# Fitting a minibinder to an acetyltransferase surface

How can a small protein cover hydrophobic side chains while satisfying the polar and charged groups around them? This site on 2,3,4,5-tetrahydropyridine-2,6-dicarboxylate N-acetyltransferase poses that problem to a 65-residue helical minibinder. All structures here are modelled, and every effect on binding is a prediction, not a measurement.

Target: MTIRSVHNISPQLGERVYIDSAATVIGDVTLGDDVSVWPGAVIRGDLLPIKVGHRSNVQDNSVLHTTHKSKFNPDGWPLTIGDDVVIGHRAVLHGCVVGDRVLIGIGAIVNDGAVVEDEVIVGAGCLVPPGKVLESGFVYVGNPCKVLRPITEVEREFFSYSAGNYVRLKDRYLAGGE

Starting binder: GDDDELSDEDLKMLKALIREQKEQIREQDGEQREIYEKFSEDRLEMYKDTFDLTPEQVREVYESV

Computed backbone of the complex, before any changes:
Amino acid sequence: MTIRSVHNISPQLGERVYIDSAATVIGDVTLGDDVSVWPGAVIRGDLLPIKVGHRSNVQDNSVLHTTHKSKFNPDGWPLTIGDDVVIGHRAVLHGCVVGDRVLIGIGAIVNDGAVVEDEVIVGAGCLVPPGKVLESGFVYVGNPCKVLRPITEVEREFFSYSAGNYVRLKDRYLAGGE
Amino acid sequence: GDDDELSDEDLKMLKALIREQKEQIREQDGEQREIYEKFSEDRLEMYKDTFDLTPEQVREVYESV
């Protein structure tokens, strides 16, 4: 089933959320308004909570998961993703914090304890090591990731524009579905 | 077909992004230019998805700037 409970906890969906029939959303997951989850994406909230803010999108075959509490991390690594975040195809976000207005490139990996601040571009295939802080206003590339340059004014405008395009796209999917 | 064309707003945004990418590549030399070129290529793949374009449409816009 596309949307499943675990331990009697079911995902909580905001208004106008689109979840493709080939996507999987499990357990303690909160999706904000106008969130979209695309074919093959997996959001599995069976250990700690996963939150995805308004107008954000989880693109095809991306994986969102968490790390349980342990003596090395007594609070565990839940997953929090802000508003207007574009999560590119085949990305992995695991136990991290992502702010608002962020672009996560195709195939990027963001590891436990990492913090991606607001208005950051994470390049395609970039690996963000555990615990790394990506400071607001920069482009990061590479494995492991390194600062490439500051974002430009056009790129700063593009965050909300890009997220908005996905909101309009998923609205067409919701309407075309009957 | 008719639906291959971007809206005026989408086209303006895409052109602005591409124009900046080209300028930033021109400002780099050596290995740094190669890094910027790869980033630009990867971003163009994302723009294809964002604007729902074919590879040919992206190339046409890229060359028009």
């Amino acid at each position: 089933m596309t949307i499943r409970s675990v331990h009697n906890i079911s995902p909580q969906l905001g208004e106008r959320v689109y979840i493709d029939s080939a996507a999987t959303v499990i357990g303690d997951v909160t999706l904000g308004d106008d969130v979209s989850v695309w074919p093959g994406a997996v959001i599995r909230g069976d250990l700690l909570p996963i939150k995805v803010g308004h107008r954000s999108n989880v693109q095809d075959n991306s994986v969102l998961h968490t790390t349980h509490k342990s003596k090395f991390n007594p609070d565990g690594w839940p997953l929090t993703i802000g508003d207007d975040v574009v999560i590119g195809h085949r990305a992995v976000l695991h136990g991290c914090v992502v702010g608002d207005r962020v672009l996560i490139g195709i195939g990027a990996i963001v590891n436990d304890g990492a913090v991606v601040e607001d208005e950051v571009i994470v390049g395609a295939g970039c690996l963000v090591p555990p615990g790394k802080v990506l400071e607001s206003g920069f482009v990061y590339v590479g494995n492991p990731c390194k600062v490439l340059r500051p974002i430009t004014e056009v790129e700063r405008e593009f965050f909300s524009y890009s997220a908005g395009n996905y909101v309009r796209l998923k609205d067409r999917y919701l309407a075309g579905g009957e | 077909g008719d639906d291959d064309e971007l809206s005026d707003e989408d086209l303006k945004m895409l052109k602005a992004l591409i124009r900046e990418q080209k300028e930033q590549i021109r400002e780099q030399d050596g290995e740094q230019r190669e890094i910027y070129e790869k980033f630009s290529e990867d971003r163009l793949e994302m723009y294809k998805d964002t604007f729902d374009l074919t590879p040919e449409q992206v190339r046409e816009v890229y060359e028009s700037v």

Each trial mutates the reference, the best binder so far, which is initially the starting design. Residues belong to the binder unless marked as the target's.

## Trial 1

Q: Do M to F at position 13 and S to A at position 40 strengthen or weaken the complex?

A: They are predicted to weaken it. In helix 1, F13 keeps methionine's contacts with target F158 and Y161 and adds target V154 and E157. However, hydrogen bonds from D10 to target Y161 (a backbone bond) and from Q24 to target R149 disappear, suggesting a disturbed fit. Position 40 makes no steady contact in either form.

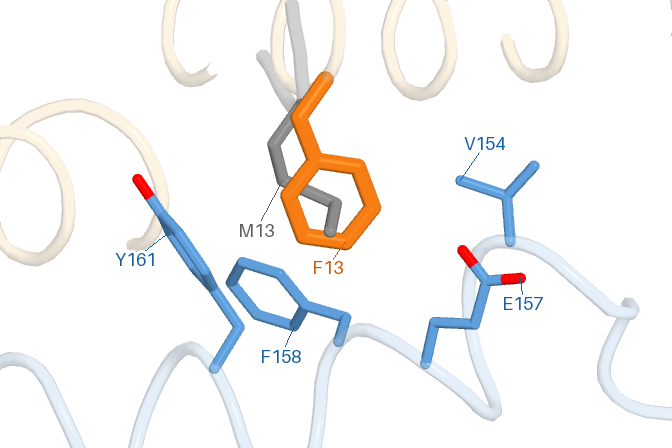
M to F at position 13 beside target F158 and Y161, with the old side chain gray, the new orange and target residues blue. Only one of the repeated predictions is pictured each time, with dashes for its possible hydrogen bonds; some don't hold up in repeat predictions, and the text doesn't count them.

## Trial 2

Q: Do D to M at position 10 and F to V at position 39 make a poorer binder than the reference?

A: Yes, a far poorer one in prediction, with no reliable placement on the target. In the reference, D10 hydrogen-bonds to target Y161, while F39 in helix 2 covers the target's strand residues I121, V139, V141 and L148. Losing either the carboxylate or the broad ring could be responsible.

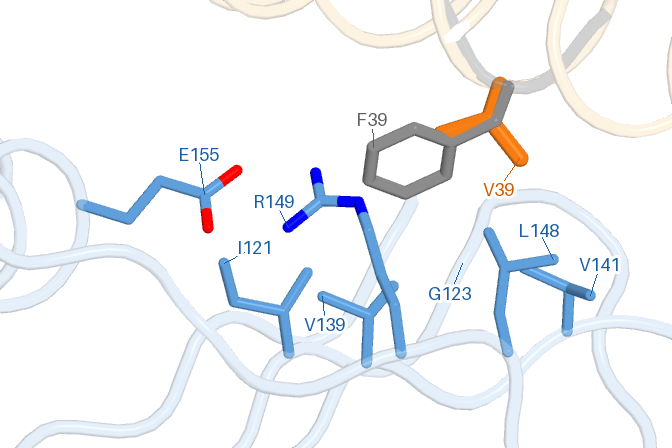
F to V at position 39, with target I121, V139, V141 and L148.

## Trial 3

Q: Do M to A at position 13 and E to Y at position 20 gain affinity?

A: No, predicted affinity falls sharply, and the binding geometry becomes uncertain. Alanine probably cannot reach target F158 and Y161 as methionine does, and tyrosine may fit poorly where E20 hydrogen-bonds to target T152.

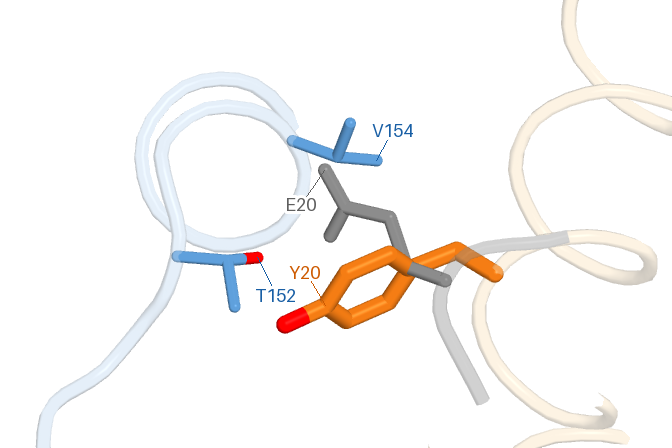
E to Y at position 20, with target T152 and V154.

## Trial 4

Q: Would F to Y at position 39 with M to T at position 46 count as affinity maturation?

A: No, computed affinity stays about flat, so the reference stands. Y39 loses target I121 but retains the other strand contacts, suggesting that its ring does much the same job. Position 46 trades marginal contact with target V86 and L103 for a brush with target I106.

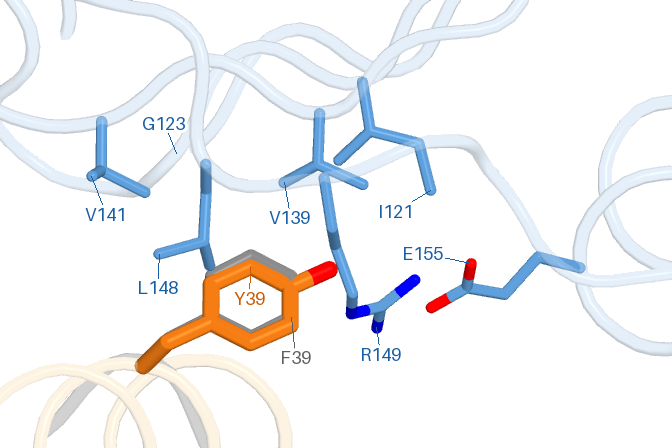
F to Y at position 39, with target I121, V139, V141 and L148.

## Trial 5

Q: Would you keep or drop L to K at position 17 with E to K at position 45?

A: Drop them; predicted binding suffers badly, and no dependable complex emerges. L17 lies against target V154 and F158, where burying a charge is probably costly. E45 only grazes target I106, though its charge reversal may also matter.

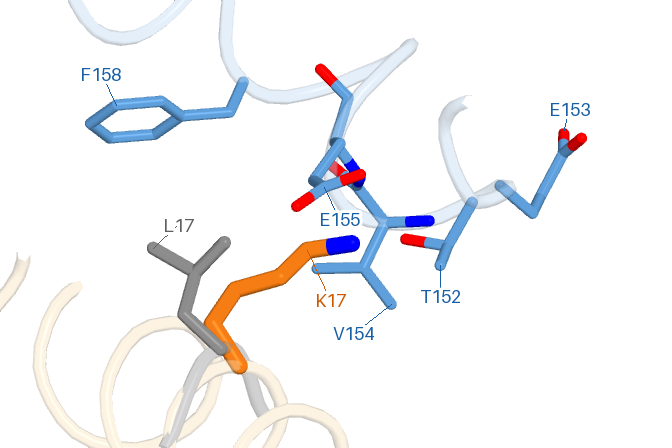
L to K at position 17, overlaid on the reference pose near target V154 and F158.

## Trial 6

Q: Is E to R at position 9 with Q to N at position 32 a downgrade?

A: No, it is essentially a lateral move in prediction, and the reference stays. Position 9 exchanges packing against target Y161 for a backbone hydrogen bond, while N32 loses a faint contact with target L148. Y36 gains a hydrogen bond to target L148's backbone, perhaps offsetting the one Q24 loses to target R149.

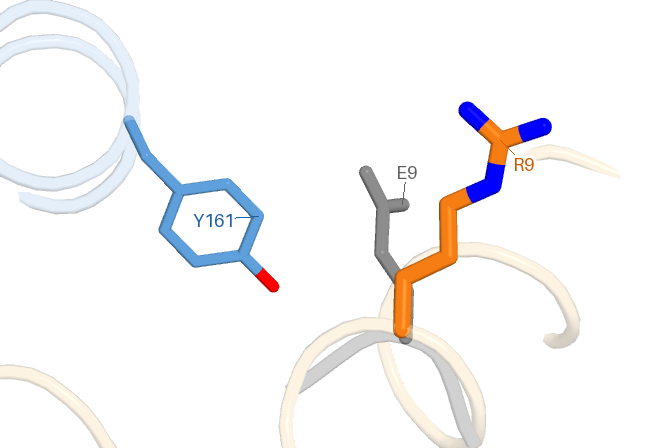
E to R at position 9, with target Y161.

## Trial 7

Q: Do Y to R at position 47 and F to M at position 51 strengthen or weaken the complex?

A: They greatly weaken the modelled complex, leaving its arrangement unresolved. Both original rings rest against target F158, and F51 also meets target Y161. Flexible replacements, one charged, probably cover this aromatic patch poorly.

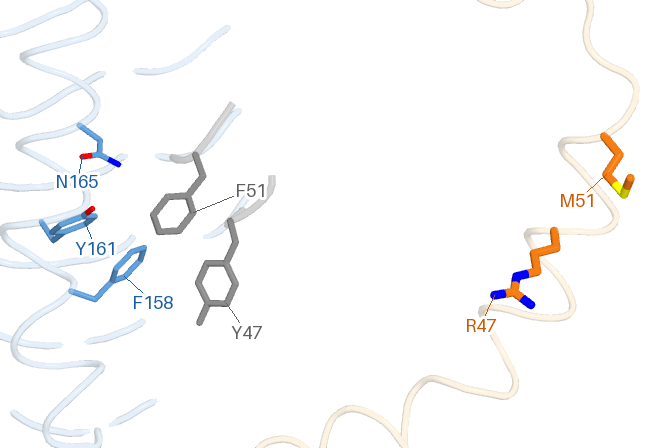
Y to R at position 47 and F to M at position 51, overlaid on the reference pose near target F158 and Y161.

## Trial 8

Q: Do M to E at position 46 and T to A at position 50 make a poorer binder?

A: No, a better predicted binder, which becomes the reference. Where M46 hardly engages, E46 lies against target I106 and hydrogen-bonds to its backbone, a plausible partner for a carboxylate. A50 gives up packing against target F158, S162 and N165 but keeps the backbone hydrogen bond to the last. Neither mutation is tested alone.

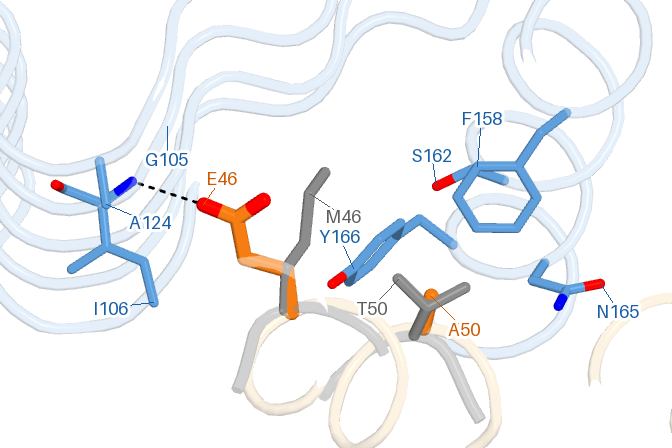
M to E at position 46 and T to A at position 50, with target I106, F158 and N165.

## Trial 9

Q: Do F to Y at position 39 and E to M at position 45 gain affinity?

A: No, they reduce predicted affinity. Y39 again loses target I121, and M45 loses a slight contact with target I106. Since Y39 is tolerated in trial 4, the cost may come from M45 or the changed reference.

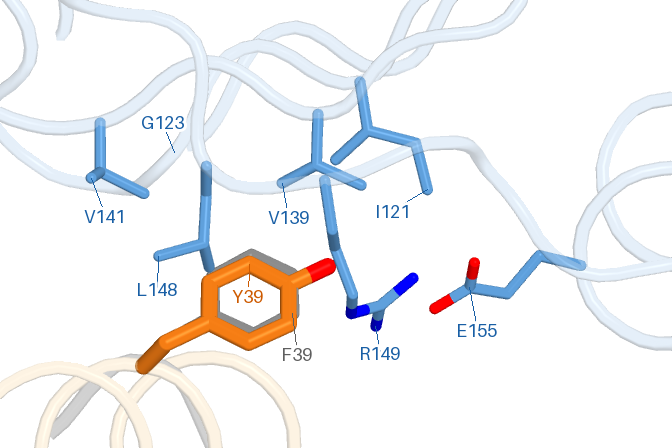
F to Y at position 39, with target I121, V139, V141 and L148.

## Trial 10

Q: Would E to A at position 20 with Q to F at position 24 mature affinity?

A: No, computed affinity erodes severely, and the binder cannot be placed reliably. E20 sits against target T152 and V154, and Q24 hydrogen-bonds to target R149. Alanine's short reach and phenylalanine's lack of a polar group may leave this edge unsupported.

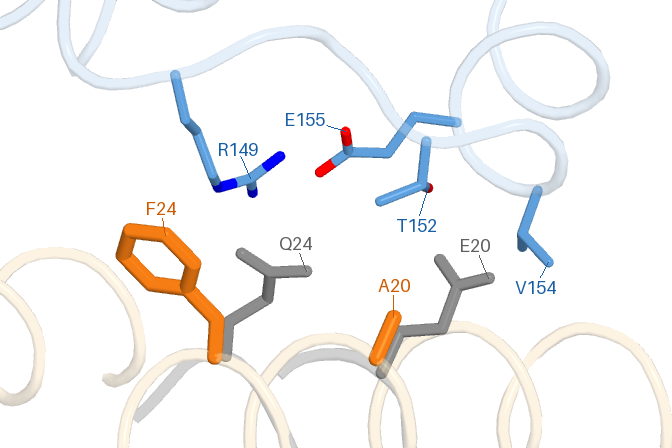
E to A at position 20 and Q to F at position 24, with target R149, T152 and V154.

## Trial 11

Q: Would you keep or drop Q to E at position 21 with Y to Q at position 36?

A: Keep them; predicted binding improves, making this the reference. Q36 replaces tyrosine's contacts with target L148 and R149 by a hydrogen bond to that arginine. F39 now reaches target G123 and R43 meets target L103, so helix 2 may sit more snugly. E21 approaches the like-charged target E155, which does not explain a gain.

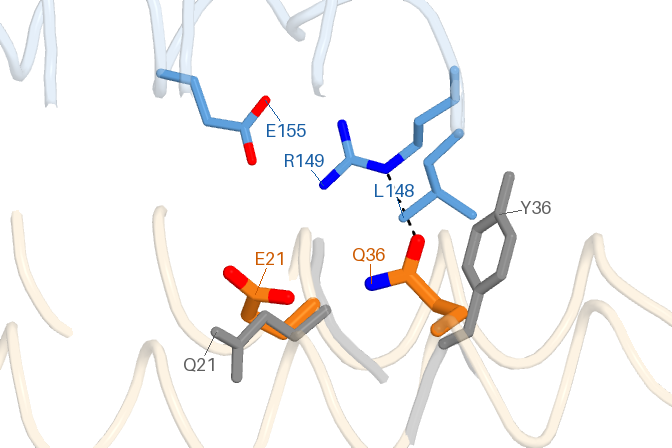
Q to E at position 21 and Y to Q at position 36, with target L148, R149 and E155.

## Trial 12

Q: Is Q to F at position 24 with I to E at position 35 a downgrade?

A: Yes, a predicted downgrade. F24 preserves packing but loses the hydrogen bond to target R149. E35 gains a salt bridge to target K146 and helix 1 adds contacts, apparently too little compensation when R43 also leaves target L103 and D52 loses its salt bridge to target R172.

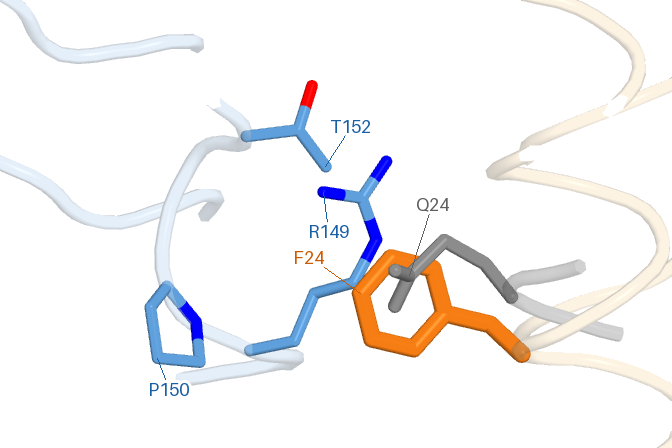
Q to F at position 24, with target R149 and T152.

## Trial 13

Q: Do E to Q at position 21 and F to V at position 39 strengthen or weaken the complex?

A: They are predicted to weaken it greatly. Although Q21 hydrogen-bonds to target E155, V39 loses target I121, G123 and V139. Together with trial 2, this suggests that valine is too small, though neither trial isolates it.

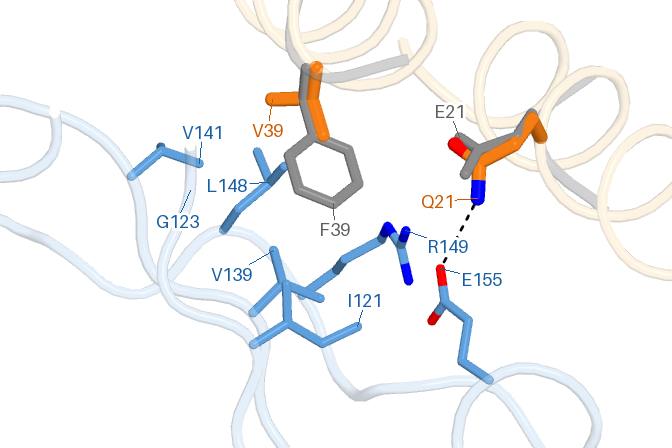
E to Q at position 21 and F to V at position 39, with target I121, V139 and E155.

## Trial 14

Q: Do E to N at position 21 and E to K at position 60 make a poorer binder?

A: Yes, a poorer one in prediction. N21 removes the like-charge pairing with target E155, and position 60 in helix 3 has no steady contact either way. R43 loses target L103, but the contacts otherwise offer little explanation.

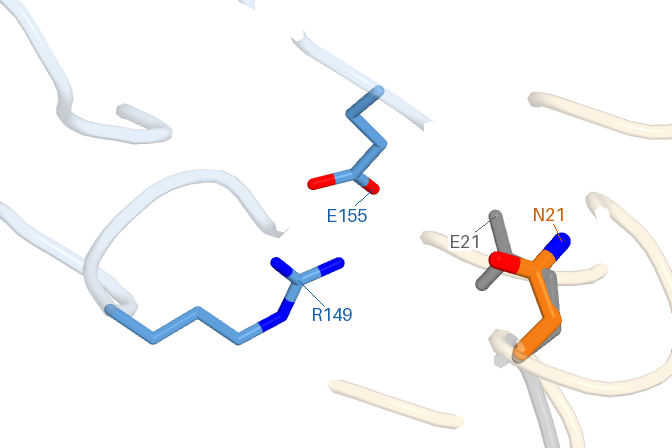
E to N at position 21, with target R149 and E155.

## Trial 15

Q: Do E to F at position 9 and E to I at position 21 gain affinity?

A: No, predicted affinity drops steeply. F9 only skims target Y161, I21 finds no steady partner, and M13 loses target F158. The added hydrophobic surface seems to go largely unburied.

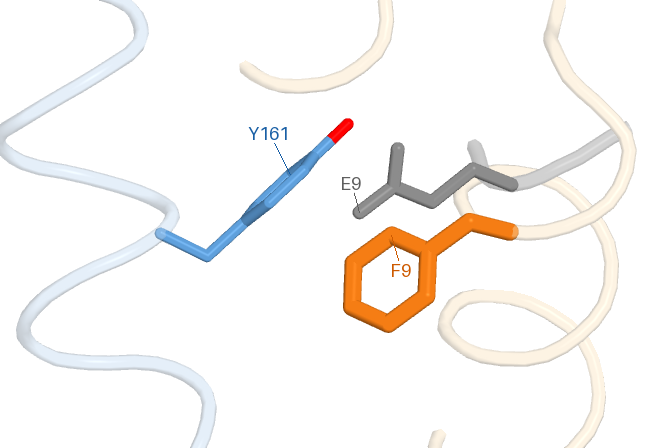
E to F at position 9, with target Y161.

## What the target wants

The best design comes from trial 11, carries E21, Q36, E46 and A50, and is predicted to bind far better than the start.

Final binder: GDDDELSDEDLKMLKALIREEKEQIREQDGEQREIQEKFSEDRLEEYKDAFDLTPEQVREVYESV

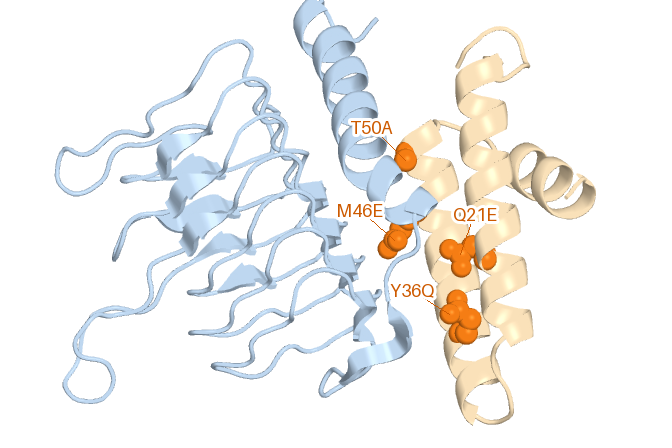
The final complex, with the target pale blue, the binder pale orange and mutated side chains as orange spheres.

The predictions favor covering two hydrophobic patches: an aromatic ring at position 39 on the target's strands, and M13, L17, Y47 and F51 around target F158. At the edges they favor polar partners: D10 for target Y161, Q24 and Q36 for target R149, D49 for target H89 and D52 for target R172. They also favor E20 beside target T152, and E46 beside target I106 together with a small residue at position 50. E21 is retained, although its contacts do not show why.

Because mutations come in pairs, individual preferences remain inferences. The predictions argue against shrinking F39, placing charges at positions 17 or 47, and putting hydrophobic side chains at the polar positions 9, 10, 20, 21 and 24.